Target, a bacterial DUF4911 domain-containing protein: MATNCGTSETIKQRYRVDRSKIAFLRFIIEAYDGLAILTTLDSEAGFIELRIAPGCVRDVETILEDLEHDIMMEKVEI

Starting design, an 81-residue minibinder: SMSVFELYKKIARKMLKMVDALKAPEEIIKSRMSDAEGILAGLQKADKQGVDLSKDPELNEYFLAEGRKLFKQILRDIKNQ

Here is the predicted structure of the unmutated complex.
Amino acid sequence: MATNCGTSETIKQRYRVDRSKIAFLRFIIEAYDGLAILTTLDSEAGFIELRIAPGCVRDVETILEDLEHDIMMEKVEI
Amino acid sequence: SMSVFELYKKIARKMLKMVDALKAPEEIIKSRMSDAEGILAGLQKADKQGVDLSKDPELNEYFLAEGRKLFKQILRDIKNQ
Repeated sequence: MATNCGTSETIKQRYRVDRSKIAFLRFIIEAYDGLAILTTLDSEAGFIELRIAPGCVRDVETILEDLEHDIMMEKVEI
Repeated sequence: SMSVFELYKKIARKMLKMVDALKAPEEIIKSRMSDAEGILAGLQKADKQGVDLSKDPELNEYFLAEGRKLFKQILRDIKNQ
């Protein structure tokens, strides 16, 4: 079963990012045990999806706010 | 927008600062410092040599894997202090 942060359903958030930084984003997010899983939707265009445990959304958003200083990323509705 | 090497170096330096603030046995602190310094030195050497990580996925994965392993260890150490 997929990793879960205390609930049965994940929250999906999607981003367009610098494609050369996708592996780094995965490294950072998945270093926090049970927080979120990153899925690449389109590696050429840089579209990714985060599957976040509902109780962990604030934590993930805090991490991403810190990373926005270093990595181009833009939340998208797709 | 930051280059990949500069991004990796920034996280390695962040790990050094996190370890420096860690309240743990000296042996743990020394081990984490040595590991983080080794990663940073390897990144600096590869960058200076003009390595293109997009053309060397094994070396890129090596840096990411070592960095992830150490970062997880440090996060765990912080939880345990």

The site on the target was a largely helical hydrophobic patch made of Ala23, Phe24, Phe27, Ile28, Ala31, Tyr32 and Ile71, bordered by Lys21 and the acidic Glu30, Asp33, Asp66 and Asp70. The binder covered it with helices 1 and 3. All structures and binding changes here were computed by a structure prediction model, and none was measured. Each design was made from, and compared with, the best one so far, called the baseline.

Next to the starting baseline, the design with Val4Tyr and Arg68Lys was predicted to bind worse. Val4 in helix 1 had rested against target Lys21, and Arg68 in helix 3 against target Phe27. The model could not place the variant reliably, so its contacts were unknown and neither mutation could be blamed alone.

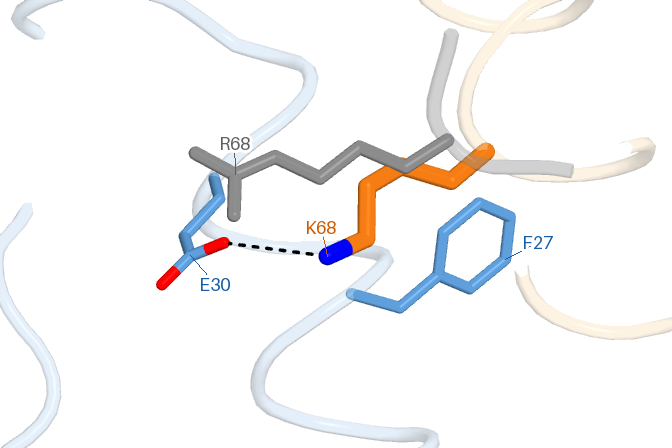
Arg68Lys beside target Phe27 and Glu30, with the old side chain in gray, the new one in orange and target residues in blue. Throughout, dashed lines are the polar contacts of just the one model drawn; the text follows the consensus of the predictions, so the two can differ.

Leu7Val and Lys10Arg were tried together, and modelled binding dropped. In helix 1, Leu7 had nestled among target Lys21, Phe24 and Ile71, while Lys10 formed a salt bridge with target Asp70. No dependable pose emerged. Arginine keeps the charge, so valine's shorter reach was a plausible but untested cause.

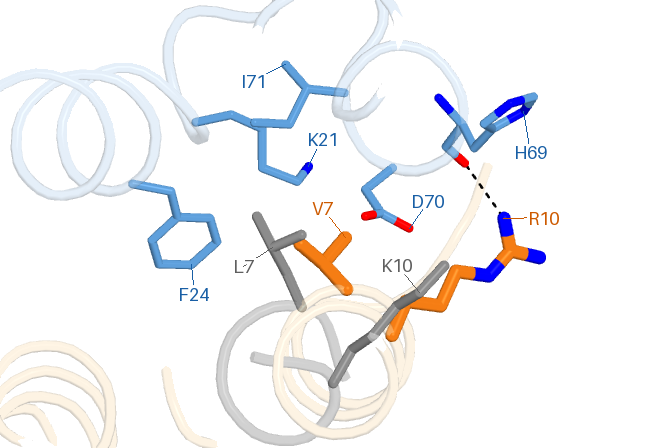
Leu7Val and Lys10Arg with target Lys21, Phe24, His69, Asp70 and Ile71.

For Val4Leu with Leu7Lys, the model returned impaired binding. Both original side chains had touched target Lys21, and the new arrangement was uncertain. A lysine at binder position 7 would bring a positive charge into a greasy spot beside that target lysine, which may have been unfavorable.

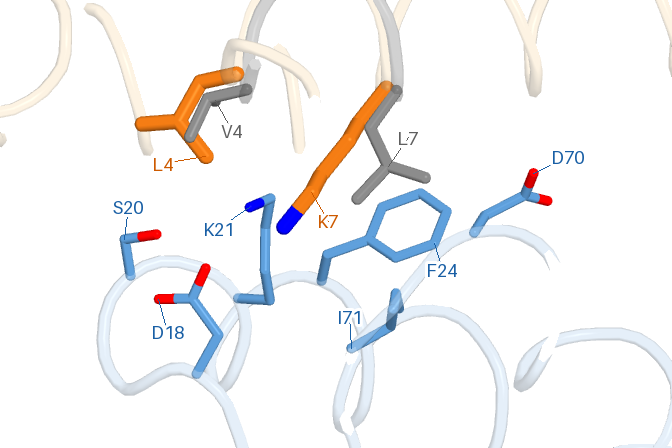
Val4Leu and Leu7Lys laid onto the baseline pose, near target Ser20, Lys21, Phe24 and Ile71.

The Ser3Gln design's predicted grip was looser than the baseline's. Ser3, in the binder's opening loop, had only grazed target Lys21, and the variant had no trustworthy placement. The contacts did not explain this loss.

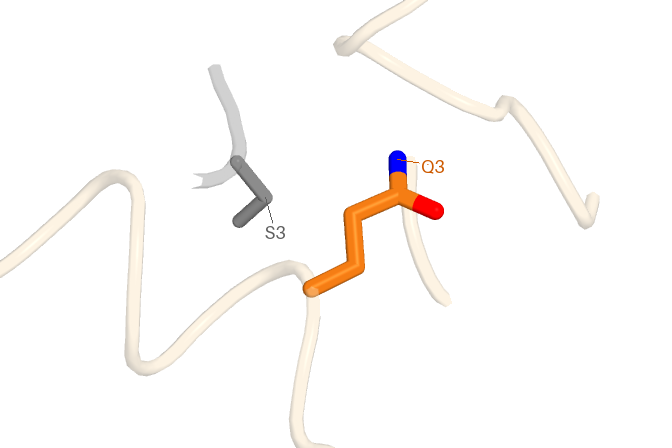
Ser3Gln laid onto the baseline pose, with no target residue close enough to draw.

Following Leu75Ile, the target was expected to be bound less well. Leu75 in helix 3 had lain against target Ala31 and Tyr32. Isoleucine is the same size but branches nearer the backbone, so shape probably mattered here, although no reliable structure was available to confirm it.

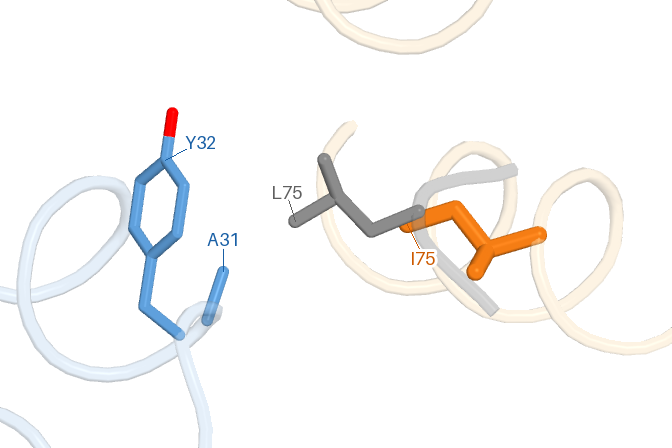
Leu75Ile overlaid on the baseline pose, beside target Ala31 and Tyr32.

Compared with the baseline, Leu64Phe bound worse in the model. Leu64 in helix 3 had met target Ala23 and Phe24. The new ring's contacts could not be established, but it may have been too bulky for the space between the helices.

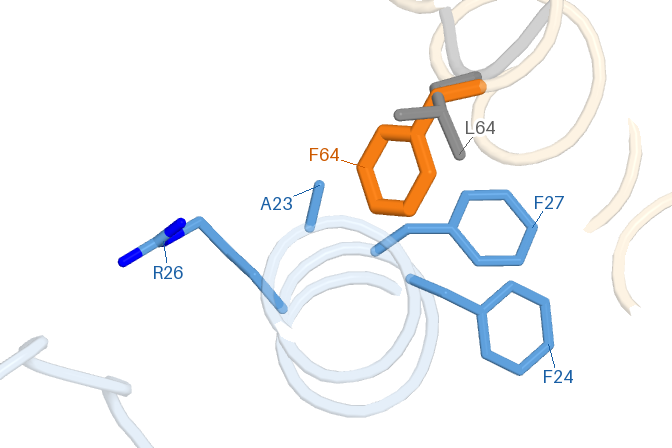
Leu64Phe overlaid on the baseline pose, with target Ala23, Phe24, Arg26 and Phe27.

Leu7Met was tried with Leu75Tyr, and computed binding fell. This replaced Leu7 against target Phe24 and Ile71 with a more flexible chain, and Leu75 against target Ala31 and Tyr32 with a larger ring. Either could have disturbed the packing, and the pose was too uncertain to say which.

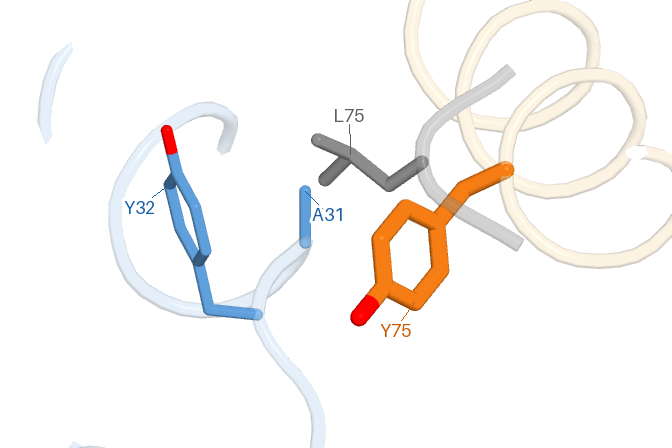
Leu75Tyr laid onto the baseline pose, next to target Ala31 and Tyr32.

For Glu66Lys with Arg68Lys, both in helix 3, the model gave greatly improved binding. Lys68 kept the arginine's contact with target Phe27 and added a salt bridge to target Glu30, while binder Ile11 lost its contact with Phe27. Binder position 66 had no stable partner before or after, though turning its charge positive may have suited the acidic site from a distance. The two effects were not separated. This design became the baseline.

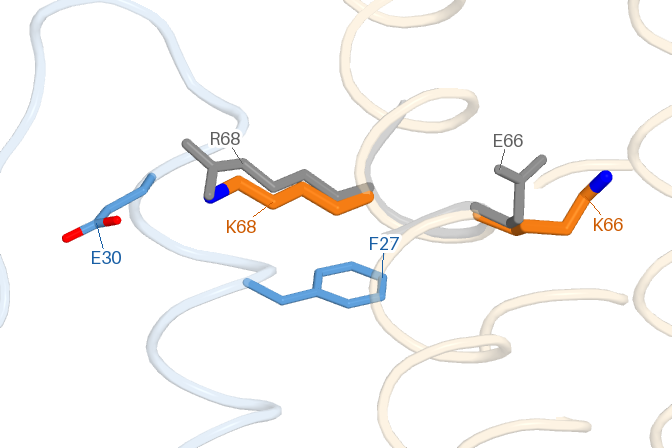
Glu66Lys and Arg68Lys with target Phe27 and Glu30.

With Leu7Ile and Arg76Val, the modelled grip was far looser than the new baseline's. Arg76 in helix 3 had formed a salt bridge with target Asp33, which valine cannot make, and isoleucine changed the shape offered to target Phe24 and Ile71. Both were plausible costs, but the model did not settle on a complex.

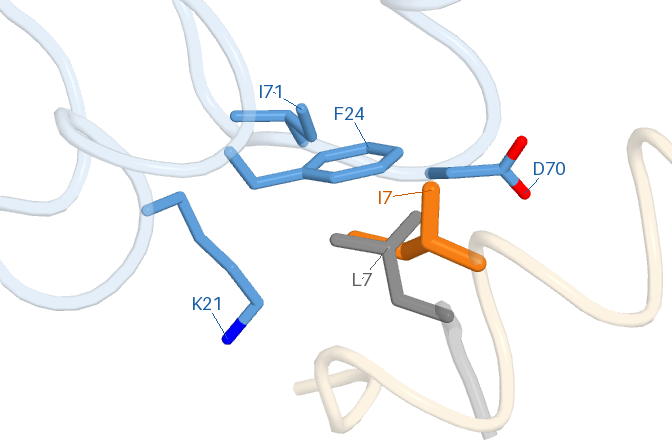
Leu7Ile among target Lys21, Phe24, Asp70 and Ile71.

After Leu7Tyr and Lys14Arg, the target was predicted to be bound far less well. Lys14 in helix 1 had paired with target Asp66, as arginine in principle could too. Tyrosine may have fitted poorly into the leucine's place by target Phe24, though no credible pose showed this.

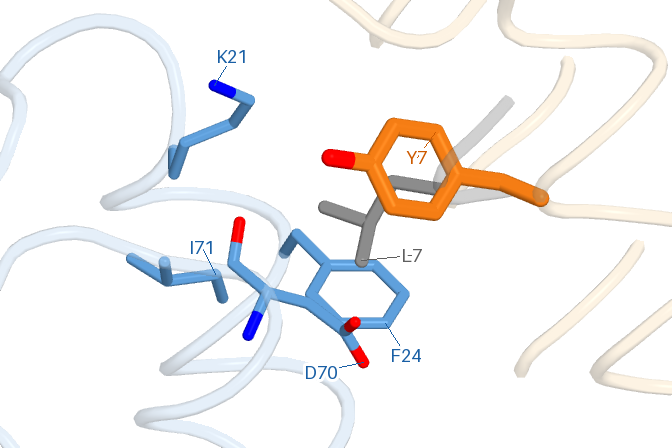
Leu7Tyr laid onto the baseline pose, with target Lys21, Phe24, Asp70 and Ile71.

Against the baseline, the design with Leu7Asp and Lys10Thr was computed to bind far worse. It could not be placed with confidence. Chemically, it removed the lysine that paired with target Asp70 and put a negative charge where leucine had supplied hydrophobic packing, both likely penalties.

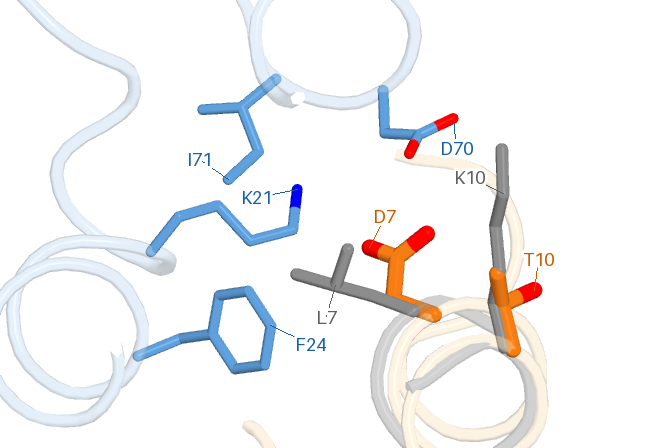
Leu7Asp and Lys10Thr overlaid on the baseline pose, near target Lys21, Phe24, Asp70 and Ile71.

Leu7Tyr was tried alone, and predicted binding dropped steeply. The leucine's contacts with target Lys21, Phe24 and Ile71 gave way to an unresolved interface. The tyrosine was therefore enough to cause a large loss without Lys14Arg, suggesting that this spot depended on leucine's particular shape.

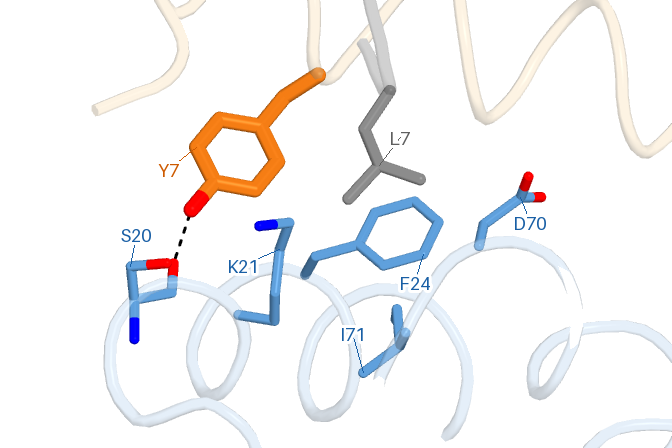
Leu7Tyr with target Ser20, Lys21, Phe24, Asp70 and Ile71.

The model's output for Ser1Asn with Leu7Phe was severely impaired binding. Ser1, at the binder's tip, had only brushed target Asp18, Lys21 and Asp70, and the variant's contacts could not be read. If binder position 7 was responsible, an aromatic ring suited it poorly even without tyrosine's hydroxyl.

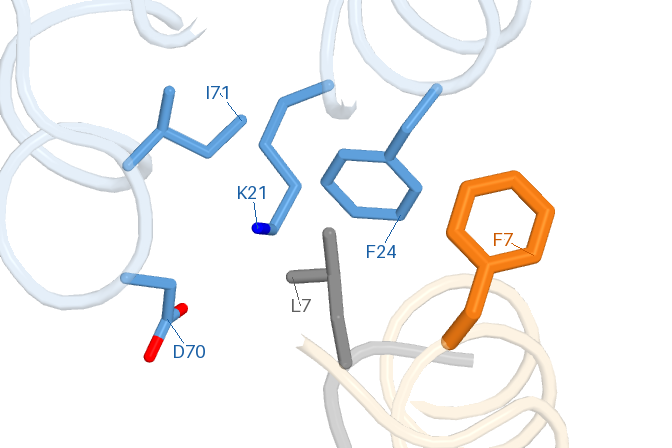
Leu7Phe beside target Lys21, Phe24, Asp70 and Ile71.

The design carrying Ser1His and Lys68Trp had a much looser predicted hold. Lys68 had lain along target Phe27 and paired with target Glu30. Tryptophan offers hydrophobic surface but no charge, so the missing salt bridge was a reasonable suspect, with the caveats of a second mutation and an unreliable pose.

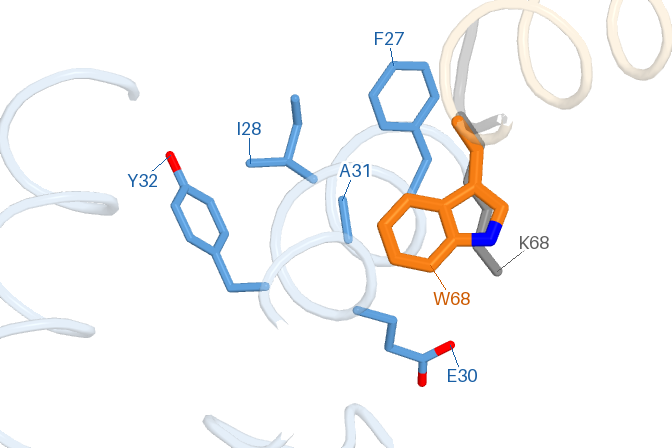
Lys68Trp laid onto the baseline pose, with target Phe27, Ile28, Glu30, Ala31 and Tyr32.

Following Tyr8Phe and Ala21Glu in helix 1, much weaker binding was expected. Tyr8 had leaned on target Phe24, and binder Ala21 had no lasting contact. The variant lost a hydroxyl, gained a negative charge and had no clear placement. The known contacts did not account for so large an effect.

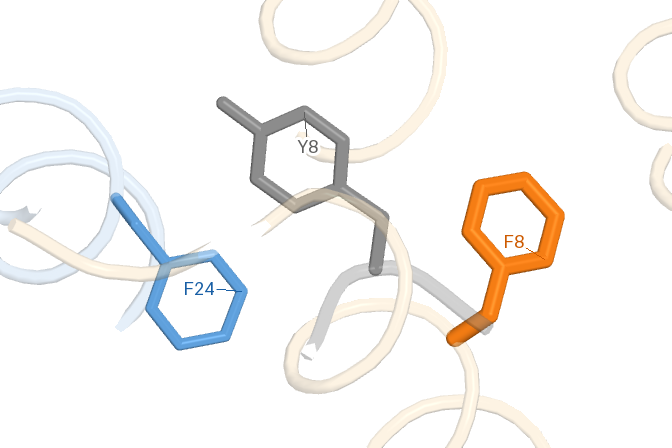
Tyr8Phe overlaid on the baseline pose, next to target Phe24.

Next to the baseline, Leu64Ala was predicted to bind far better. In the baseline the leucine touched target Phe24 and Phe27, whereas the alanine touched target Ala23. Elsewhere, binder Met2 gained a backbone-to-backbone hydrogen bond with target Asp70, Val4 reached target Ser20, and Tyr8 reached target Phe27. Binder Lys10 stopped packing against Asp70, and Lys14 lost its salt bridge to target Asp66. Taken with Leu64Phe, this suggested that a small side chain let the binder seat itself better. Leu64Ala was carried forward.

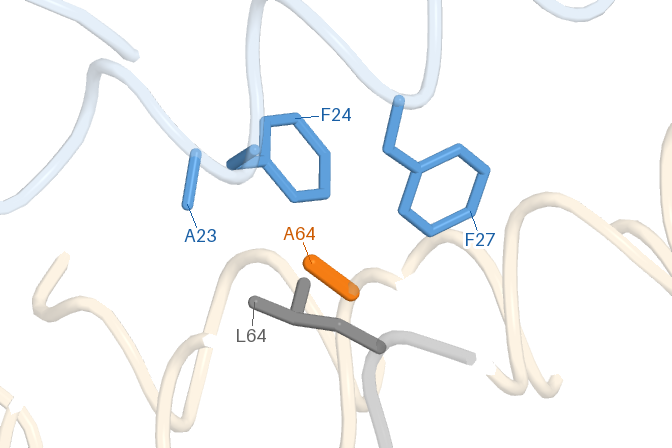
Leu64Ala with target Ala23, Phe24 and Phe27.

Phe5Asn and Ile11Gln were tried in helix 1, and modelled binding rose. Gln11 lay against target Phe24, Phe27 and Ile28, as the isoleucine had, presumably using its methylene groups. Binder position 5 made no consistent contact with either side chain. These unchanged contacts did not explain the gain or assign it to one mutation. Both entered the baseline.

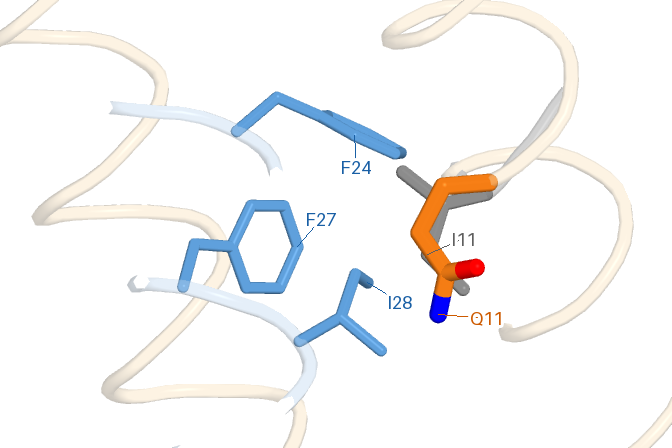
Ile11Gln against target Phe24, Phe27 and Ile28.

With Leu7Pro and Leu75Val, the computed grip was far looser than before. No convincing complex was produced. Proline probably disrupted helix 1 where leucine had met target Lys21, Phe24 and Ile71, and valine may have fitted target Ala31 and Tyr32 less well than Leu75 did.

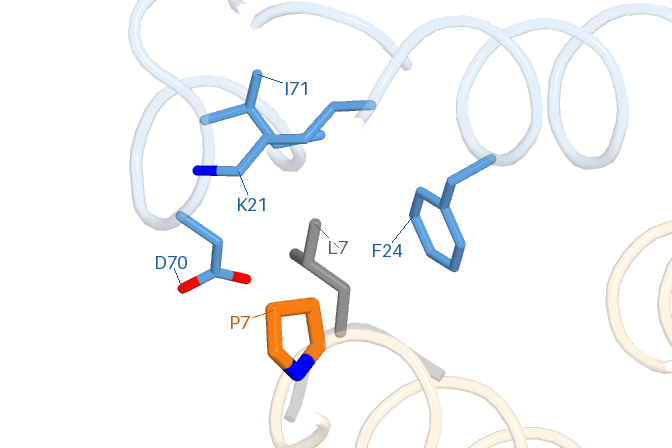
Leu7Pro laid onto the baseline pose, near target Lys21, Phe24, Asp70 and Ile71.

After Ser1Asp and Val4Leu, the target was predicted to be bound about as well as by the baseline. Asp1 replaced the serine's hydrogen bond to target Lys21 with a salt bridge. Leu4 kept the valine's contacts with target Ser20 and Lys21 and added Phe24. The new contacts brought no clear benefit, and the baseline was kept.

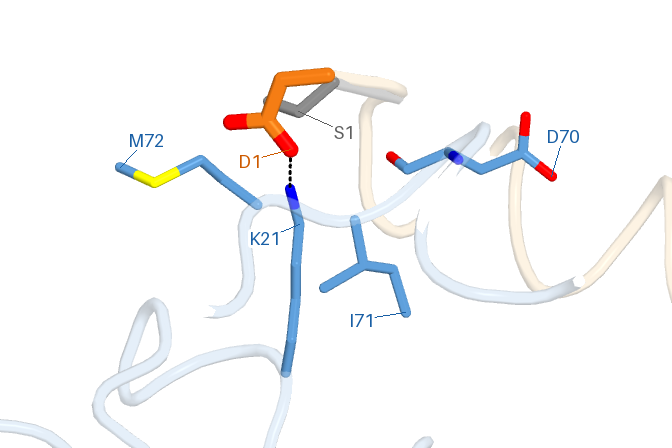
Ser1Asp with target Lys21, Asp70, Ile71 and Met72.

The best design overall carried Phe5Asn, Ile11Gln, Leu64Ala, Glu66Lys and Arg68Lys. It was predicted to bind far better than the start, with a confidently modelled interface.

Final design: SMSVNELYKKQARKMLKMVDALKAPEEIIKSRMSDAEGILAGLQKADKQGVDLSKDPELNEYFAAKGKKLFKQILRDIKNQ

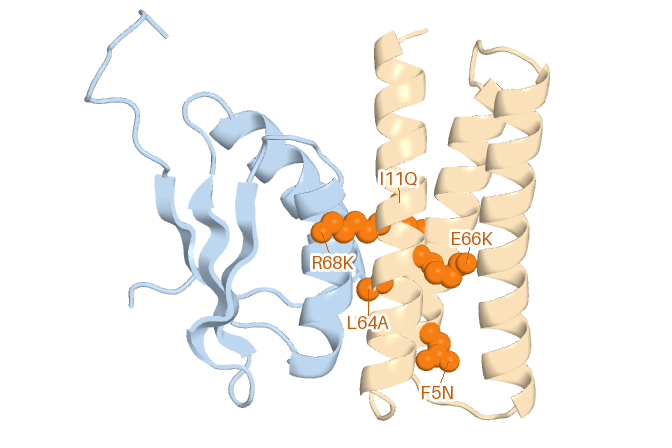
The final complex, with the target in pale blue, the binder in pale orange and the side chains that differ from the start as orange spheres.

The predictions favored a binder that covered the target's hydrophobic patch with closely fitted side chains. From helix 1, Leu7 met target Lys21, Phe24 and Ile71, while Tyr8 and Gln11 shared target Phe24 and Phe27. From helix 3, Phe71 spanned target Phe27, Ile28, Ala31 and Tyr32, and Leu75 covered the last two. Binder position 64, facing target Ala23, did best when small, with alanine ahead of leucine and phenylalanine behind it.

Around that core, the favored design set positive side chains against the target's acids: Lys10 with target Asp70, Lys14 with target Asp66 (a pairing present again in the final model), Lys68 with target Glu30, and Lys72 and Arg76 with target Asp33. Hydrogen bonds tied the binder's opening loop to target Lys21 and Asp70, and binder Asn60 to the backbone of target Ser20.

The predictions argued against bulk at binder position 64, against giving up the charges at 10, 68 or 76, and against replacing Leu7 or Leu75, even with similar residues. Every design that changed either leucine fared worse, although only Leu7Tyr and Leu75Ile were tested alone, and those charges were only ever removed alongside another mutation.